# Designing a minibinder against cyclic pyranopterin monophosphate synthase

The target is bacterial cyclic pyranopterin monophosphate synthase, an enzyme of molybdenum cofactor biosynthesis. Its site consists of a helix, the loop leading into it and the edge of a neighbouring strand.

Target sequence: MSGFTHFDAEGRAVMVDVSDKAETERTATAAATVRMQPETLRLILEGGVKKGDVLSVARLAGIMGAKRTPDLIPLCHPLALTSVKVDLRCDPERNAVDVTATCKLKGQTGVEMEALTAVTVAALTVYDMCKAVDRGMTITDVRLLHKAGGKSGVWDASGTQAGDSAASESNPGAA

Starting binder, 77 residues: GLNVYEKIEVVVNMPWEEGTVSAEEASKQIYFIIEDYLRENAGKVAEEEIELLFKILRQFMDLFGVTEEELREAIKQ

Predicted structure:
């Protein structure tokens, strides 16, 4: 519990209880792209890169990475995530693996950093498993796609904020 | 059905902070998921995949502070 100390009428120190902030459903979706040679993507699809399923392993790594966010990003607080979903999709037309992650919790803090960490760790895992055949892969376009919950409402990367603008001005302090 | 990595994912994605299953018990579940997979596919799993699966278990244990000794005790029941 964090807060500032105040004094009551008798002069006793009283901790300001910030837990009065409403617990709401918080969700965020992030994305990243791993670009590669066509042969590398084909090996991923055929299961020929390392003896393991690259996409399944990267998905699992992203989930575990989201849970490690406070260990990696110093200003992030530990959060009890209720859901982490990571999806990886191969795109042969672009020679890429597109990664998305959606994180959810019920609480007082947004989860966009957890979603961003999830896609980043998943992308790094694709790189790590495939680097012997393609060291030139790049991880690009790490970005937030969507967030919802809390007083700031809904945000989308499409450039339209559909949320209630009267909900809050407190979004900048939501760490 | 779920592949071995998806089965592990179910355990990893549980809400541990709600106290439904201990990290030691979850580590045991992951261990047996791996053992069942290896048993069901005896002789057909490449050594590199075996190593990867047990590395995943070790990474989960490190994430939640579970030691090899705690895992061994959980397996014994």

The target helix displays hydrophobic Val57, Leu60, Ile63 and Met64, bordered by basic Arg59, Lys67 and Arg68. The loop carries Lys50 to Asp53, and the strand Thr82 to Val84. The binder meets this surface mainly with helices 1 and 3. All structures and binding effects described here are model predictions, not experimental findings.

## The target helix and the strand beside it

Following p.Asn13His/p.Phe64Met, predicted binding is greatly enhanced over the starting design. Binder His13 still rests on target Ile63 but gives up asparagine's hydrogen bond to the Val84 backbone. Binder Phe64 only grazed target Lys67, and Met64 has no stable contact. The gain may lie elsewhere: binder Trp16 now meets target Ile63 and Lys67, and binder Tyr5 reaches target Leu60 as binder Val12 loses it. Both substitutions are carried forward.

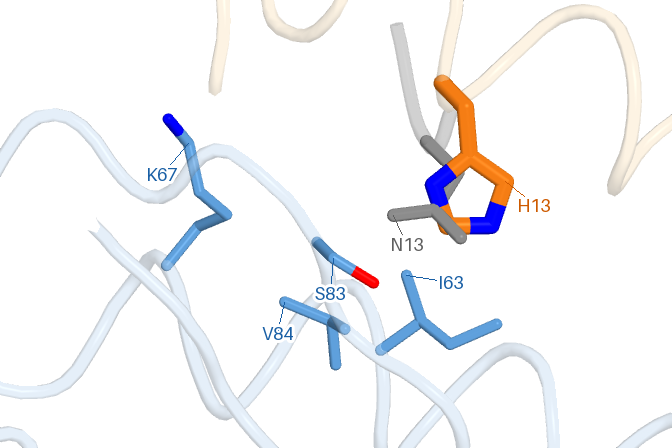
The p.Asn13His substitution near target Ile63, Lys67, Ser83 and Val84, with the old side chain gray, the new one orange and target residues blue. Dashes in these pictures mark polar contacts in a single prediction; the text goes by what most predictions agree on, which may be fewer bonds.

For the p.Glu9Leu/p.Glu49Gln/p.Phe60Gln/p.Leu63His mutant, predicted binding deteriorates sharply. No reliable pose emerges, so only the old contacts can be read. Binder Glu9 lay across target Arg59, Leu60 and Ile63, forming a salt bridge with the arginine, while binder Leu63 touched target Met64, Lys67 and Arg68. Both helices are altered at once, and no single substitution can be blamed.

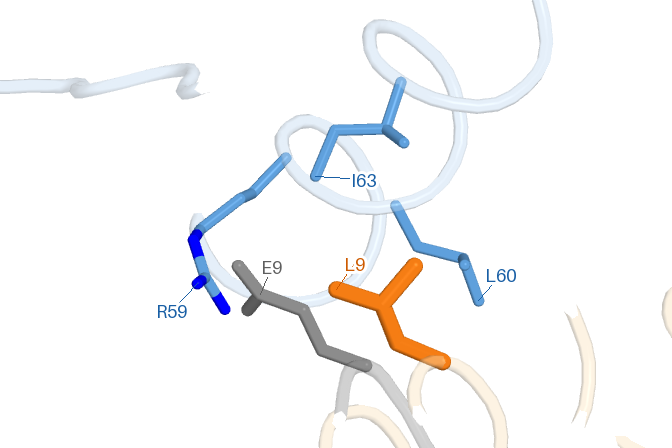
The p.Glu9Leu substitution beside target Arg59, Leu60 and Ile63.

When it comes to p.Glu48Gln/p.Leu63Phe, modelled binding gets much worse. In helix 3, Phe63 keeps target Lys67 and Arg68 but loses Met64, and the salt bridge from binder Asp62 to target Arg68 disappears. Binder residue 48 trades its contact with target Lys51 for a glancing one with Lys50. A rigid ring may fit poorly where the branched leucine sat.

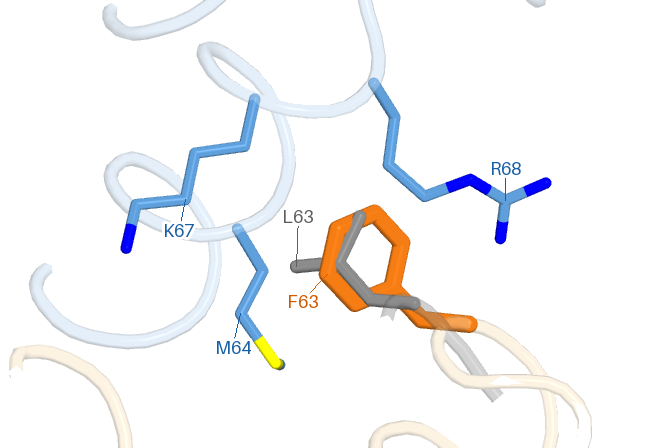
The p.Leu63Phe substitution facing target Met64, Lys67 and Arg68.

The binder with p.Glu17Asp/p.Val21Ile/p.Ala42Pro/p.Phe60Leu is predicted to outbind the best design so far. Binder Leu60 settles against target Met64, which phenylalanine only brushed, and the shorter binder Asp17 makes firmer contact with target Thr82. Positions 21 and 42 lie in binder loops, without lasting target contacts. Closer packing plausibly helps, though the effects cannot be separated. All four are retained.

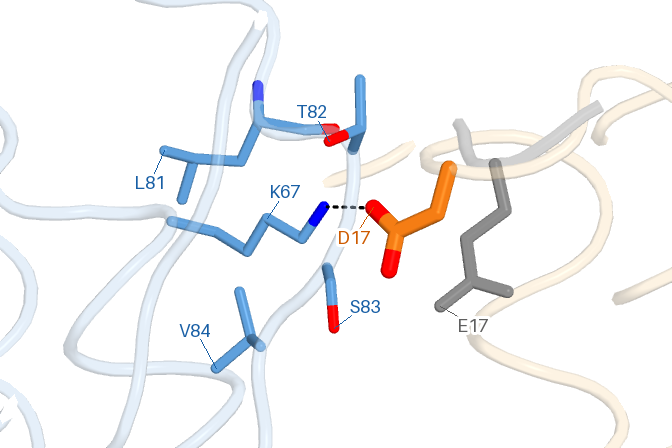
The p.Glu17Asp substitution near target Lys67 and Leu81 to Val84.

Following p.Glu9Tyr/p.Ile56Leu, predicted binding is greatly reduced. The mutant cannot be placed with confidence. Binder Glu9 and Ile56 both touched target Leu60, from helices 1 and 3 respectively. Tyrosine adds bulk and removes the charge paired with target Arg59, while leucine moves a branch point, so either could disturb the fit.

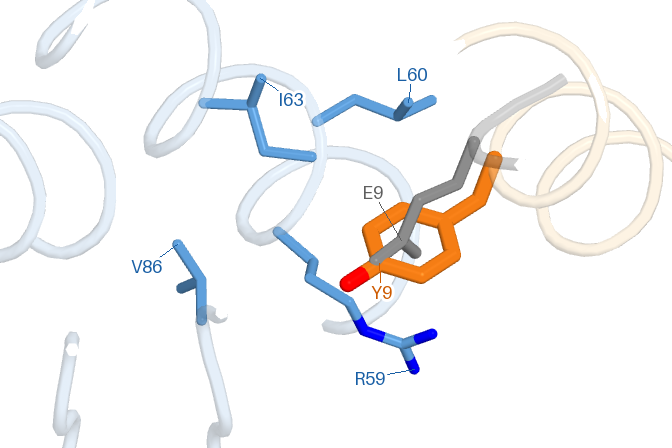
The p.Glu9Tyr substitution with target Arg59, Leu60, Ile63 and Val86.

For the p.Asp17Pro/p.Ile56Thr mutant, computed binding deteriorates severely. The pose shifts: binder Pro17 leaves target Thr82, and the smaller, polar binder Thr56 touches target Val57 instead of Leu60. Binder Asn3, Tyr5 and Glu9 each lose a contact, although the Val12 backbone gains a hydrogen bond to target Lys67. Proline may distort helix 1, and threonine probably covers the hydrophobic patch less well.

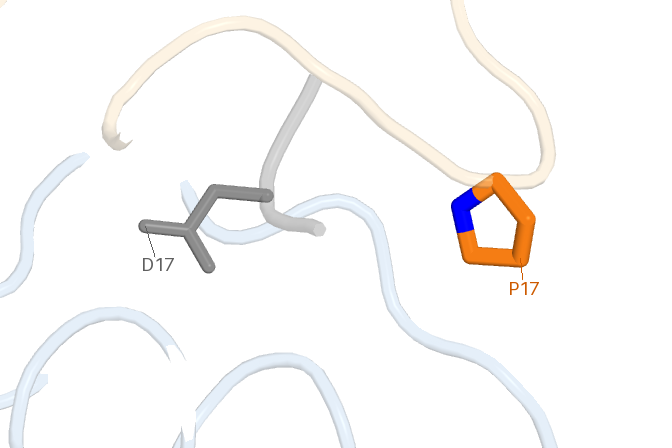
The p.Asp17Pro substitution, with the old binder laid onto the new pose and no target residue close enough to draw.

With p.Trp16Asp/p.Asp17Thr/p.Ala46Asp/p.Leu63Asp, predicted binding gets far worse. No dependable pose is found. Binder Trp16 and Leu63 both leaned on target Lys67, and aspartate might seem a natural partner for it. Lysine also has a long hydrocarbon stem, however, and short acids probably cannot replace the packing that these hydrophobic side chains supplied.

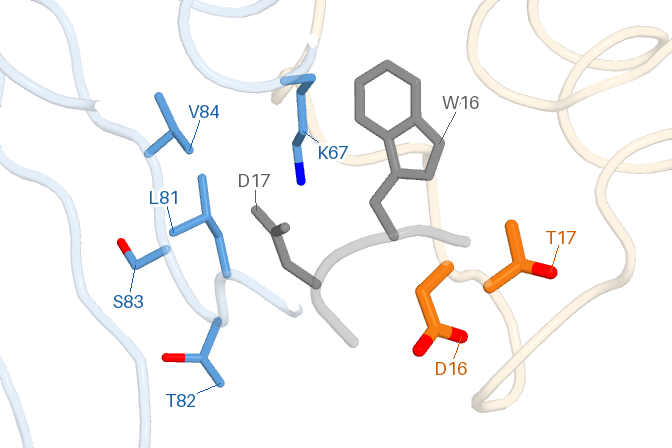
The p.Trp16Asp/p.Asp17Thr substitutions laid onto the earlier pose, near target Lys67 and Leu81 to Val84.

## The lysine loop and the Met64 patch

The binder with p.Glu6Lys/p.Asp17Thr/p.Glu49Gln/p.Leu60Phe is predicted to underperform the best design so far by a wide margin. Its pose is unresolved. Binder Glu6 lay near target Arg59, and binder Glu49 against target Lys51 and Gly52, so the mutant becomes more positive opposite basic residues. It also restores the phenylalanine that scarcely reached target Met64. Either could contribute.

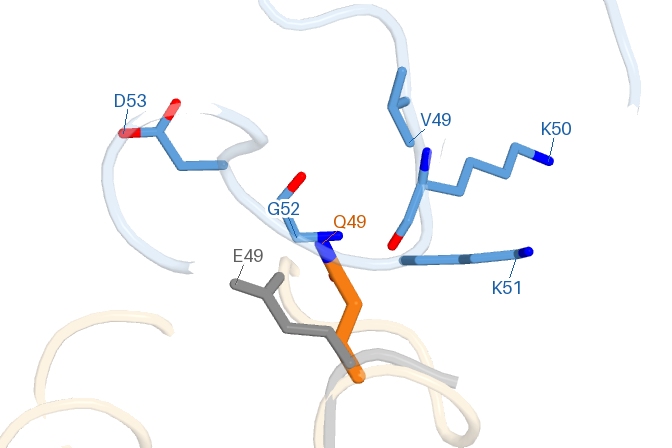
The p.Glu49Gln substitution laid onto the earlier pose, beside target Val49 to Asp53.

Following p.Pro15Tyr/p.Gln59Met, predicted binding is enhanced. Binder Gln59 only skimmed target Met64 and Arg68, whereas Met59 lies against Met64, a flexible nonpolar side chain meeting another. Binder position 15 has no persistent target contact in either form, though removing proline may steady helix 1. Either change could be responsible, and both enter the best design so far.

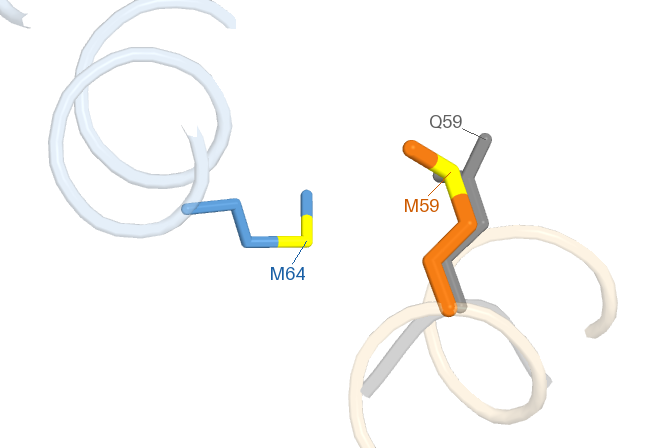
The p.Gln59Met substitution beside target Met64.

For the p.Ala46Ser/p.Lys76Ser mutant, predicted binding persists essentially unchanged. Binder Ser46, in a loop, forms a hydrogen bond to the backbone of target Lys50, while position 76 in helix 4 stays off the interface. A peripheral hydrogen bond may do little more than replace one to water. Neither substitution is kept.

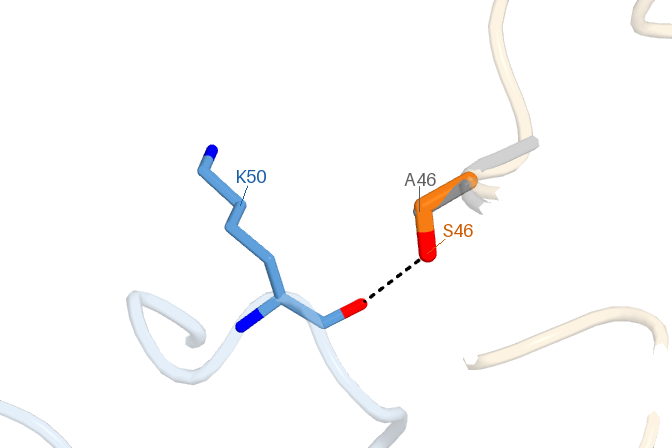
The p.Ala46Ser substitution beside target Lys50.

When it comes to p.Leu52Trp/p.Leu63Tyr, modelled binding gets much worse. Binder Trp52 contacts target Met129 in place of Val57. Binder Tyr63 loses target Met64, as phenylalanine did, and the Asp62 salt bridge to target Arg68 again disappears. Binder Tyr5 also loses target Gly52 and Leu60, suggesting that the larger rings interfere with the seating of both helices.

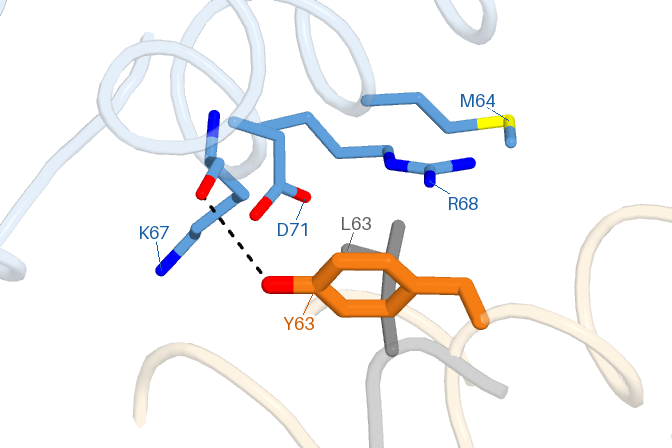
The p.Leu63Tyr substitution among target Met64, Lys67, Arg68 and Asp71.

## The charged borders of the target helix

The binder with p.Ile8Met/p.Glu9Arg/p.Glu49Arg/p.Asp62Val is predicted to underperform the best design so far. Binder Met8 still touches target Leu60. Binder Arg9 preserves its packing but puts a positive charge beside target Arg59, and binder Val62 cannot form the salt bridge to target Arg68. Binder Arg49 pairs with target Asp53 and binder Glu6 bonds to target Ser56, but binder Tyr5 and Leu52 each lose a contact. The new polar interactions apparently do not cover the losses.

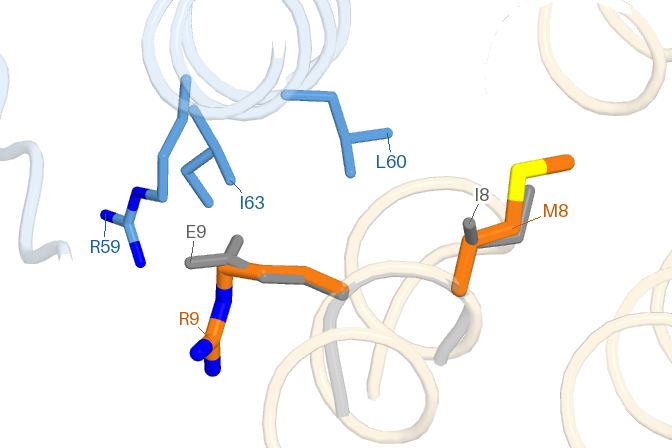
The p.Ile8Met/p.Glu9Arg substitutions facing target Arg59, Leu60 and Ile63.

Following p.Glu9Gly/p.Val12Glu/p.Glu48Asp/p.Glu49Asp, predicted binding is reduced. Binder Gly9 gives up nearly all of glutamate's contacts, and binder Glu12 touches target Ile63 while binder Trp16 loses it. The aspartates at binder positions 48 and 49 keep their charge but no longer engage the target loop, so side-chain reach may matter.

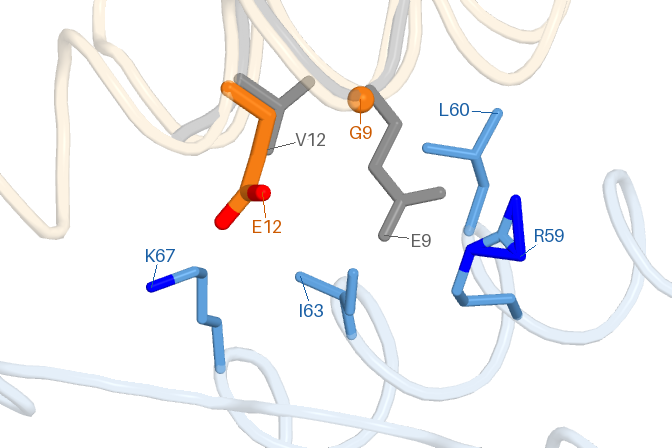
The p.Glu9Gly/p.Val12Glu substitutions near target Arg59, Leu60, Ile63 and Lys67.

For the p.Glu49Lys/p.Leu63Arg mutant, computed binding deteriorates sharply. New salt bridges join binder Lys49, Arg63 and Asp17 to target Asp53, Asp71 and Lys67, respectively. Yet Arg63 sits near the like charge of target Arg68 and abandons Met64, while binder Tyr5 and Ile8 both lose target Leu60. Added ion pairs seem a poor exchange for hydrophobic contact.

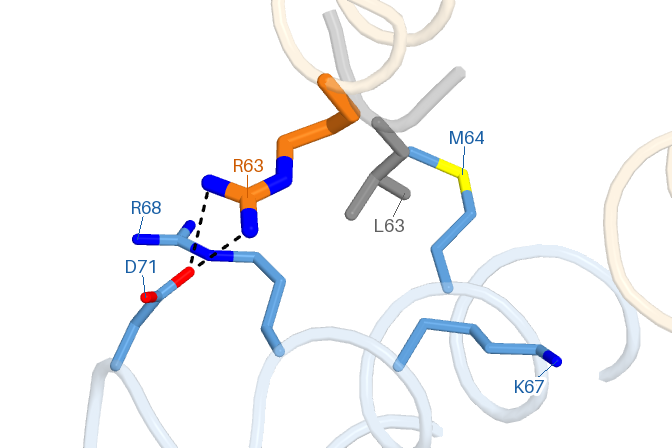
The p.Leu63Arg substitution among target Met64, Lys67, Arg68 and Asp71.

With p.Glu9Arg/p.Asp17Glu, predicted binding stays about where it was. Binder Arg9 again keeps its packing despite facing target Arg59. Binder Glu17 adds hydrogen bonds to target Ser83 and the Val84 backbone, plus a salt bridge to Lys85. These gains may offset the charge reversal, or both effects may be small. The salt bridge at binder position 9 thus appears dispensable here, but the pair is not adopted.

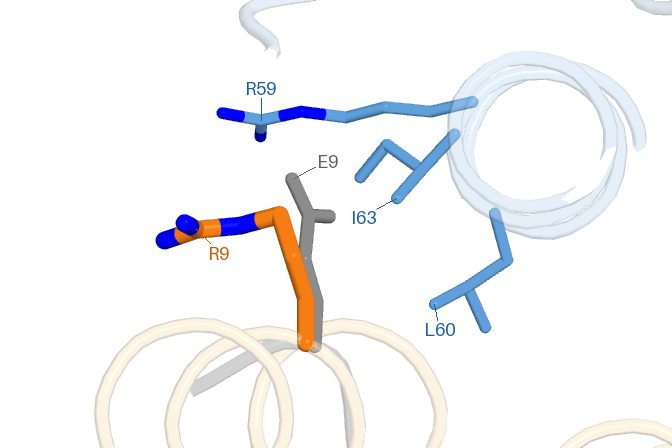
The p.Glu9Arg substitution facing target Arg59, Leu60 and Ile63.

The binder with p.Ile56Val/p.Leu63Glu is predicted to fall far behind the best design so far. Binder Val56, one carbon shorter, hardly reaches target Leu60. Binder Glu63 loses target Met64 and only brushes Lys67 and Arg68, despite its complementary charge. Both changes thin the hydrophobic face of helix 3, which probably explains the drop.

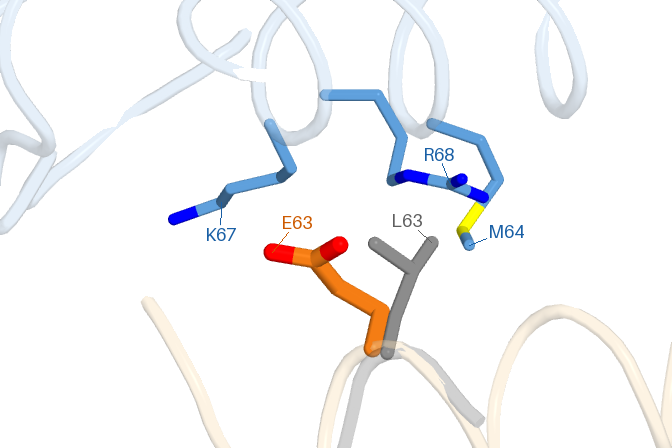
The p.Leu63Glu substitution facing target Met64, Lys67 and Arg68.

Following p.Glu6Leu/p.Asp17Asn/p.Met59Leu/p.Leu63Asn, predicted binding is greatly reduced. Binder Leu6 loses the salt bridge to target Arg59, binder Asn17 loosens its hold on the strand, and binder Asn3 no longer bonds to target Ser56. Binder Leu59 and Asn63 keep their predecessors' partners, so contacts say little about those two positions. A polar amide against target Met64 may be costly even where it fits.

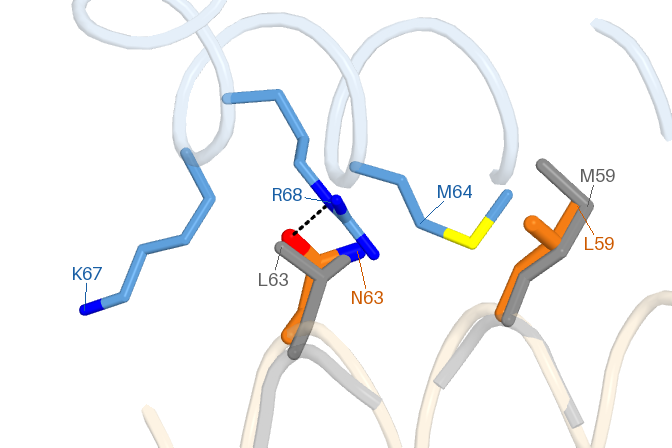
The p.Met59Leu/p.Leu63Asn substitutions beside target Met64, Lys67 and Arg68.

## The interface as a whole

The best design overall carries p.Asn13His/p.Pro15Tyr/p.Glu17Asp/p.Val21Ile/p.Ala42Pro/p.Gln59Met/p.Phe60Leu/p.Phe64Met. It is predicted to bind far better than the starting design, with a confidently modelled interface.

Final sequence: GLNVYEKIEVVVHMYWDEGTISAEEASKQIYFIIEDYLRENPGKVAEEEIELLFKILRMLMDLMGVTEEELREAIKQ

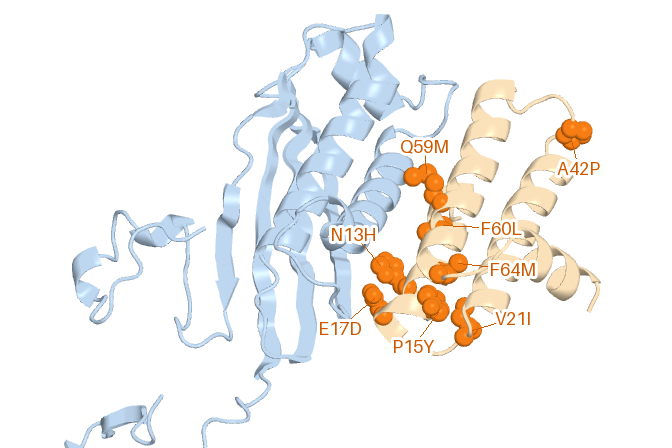
The final complex, with the target pale blue, the binder pale orange and side chains that differ from the start as orange spheres.

The predictions favor close hydrophobic coverage of the target helix. Binder Tyr5, Ile8, Leu52 and Ile56 cover target Val57 and Leu60, binder Trp16 spans target Ile63 and Lys67, and binder Met59, Leu60 and Leu63 surround target Met64. Flexible or branched nonpolar side chains suit helix 3. Every mutant replacing binder Leu63 or Ile56 fares far worse in the models, although neither position is ever changed alone.

At the borders, the favored design sets binder Glu6 and Glu9 against target Arg59, binder Asp62 against target Arg68, and binder Glu49 along the lysine loop. Binder position 9 seems to suit a long side chain with a polar end, and position 17 an acid beside the strand. The predictions argue against aromatic or polar replacements for binder Leu63, against shortening Ile56, and against giving up central packing for extra salt bridges.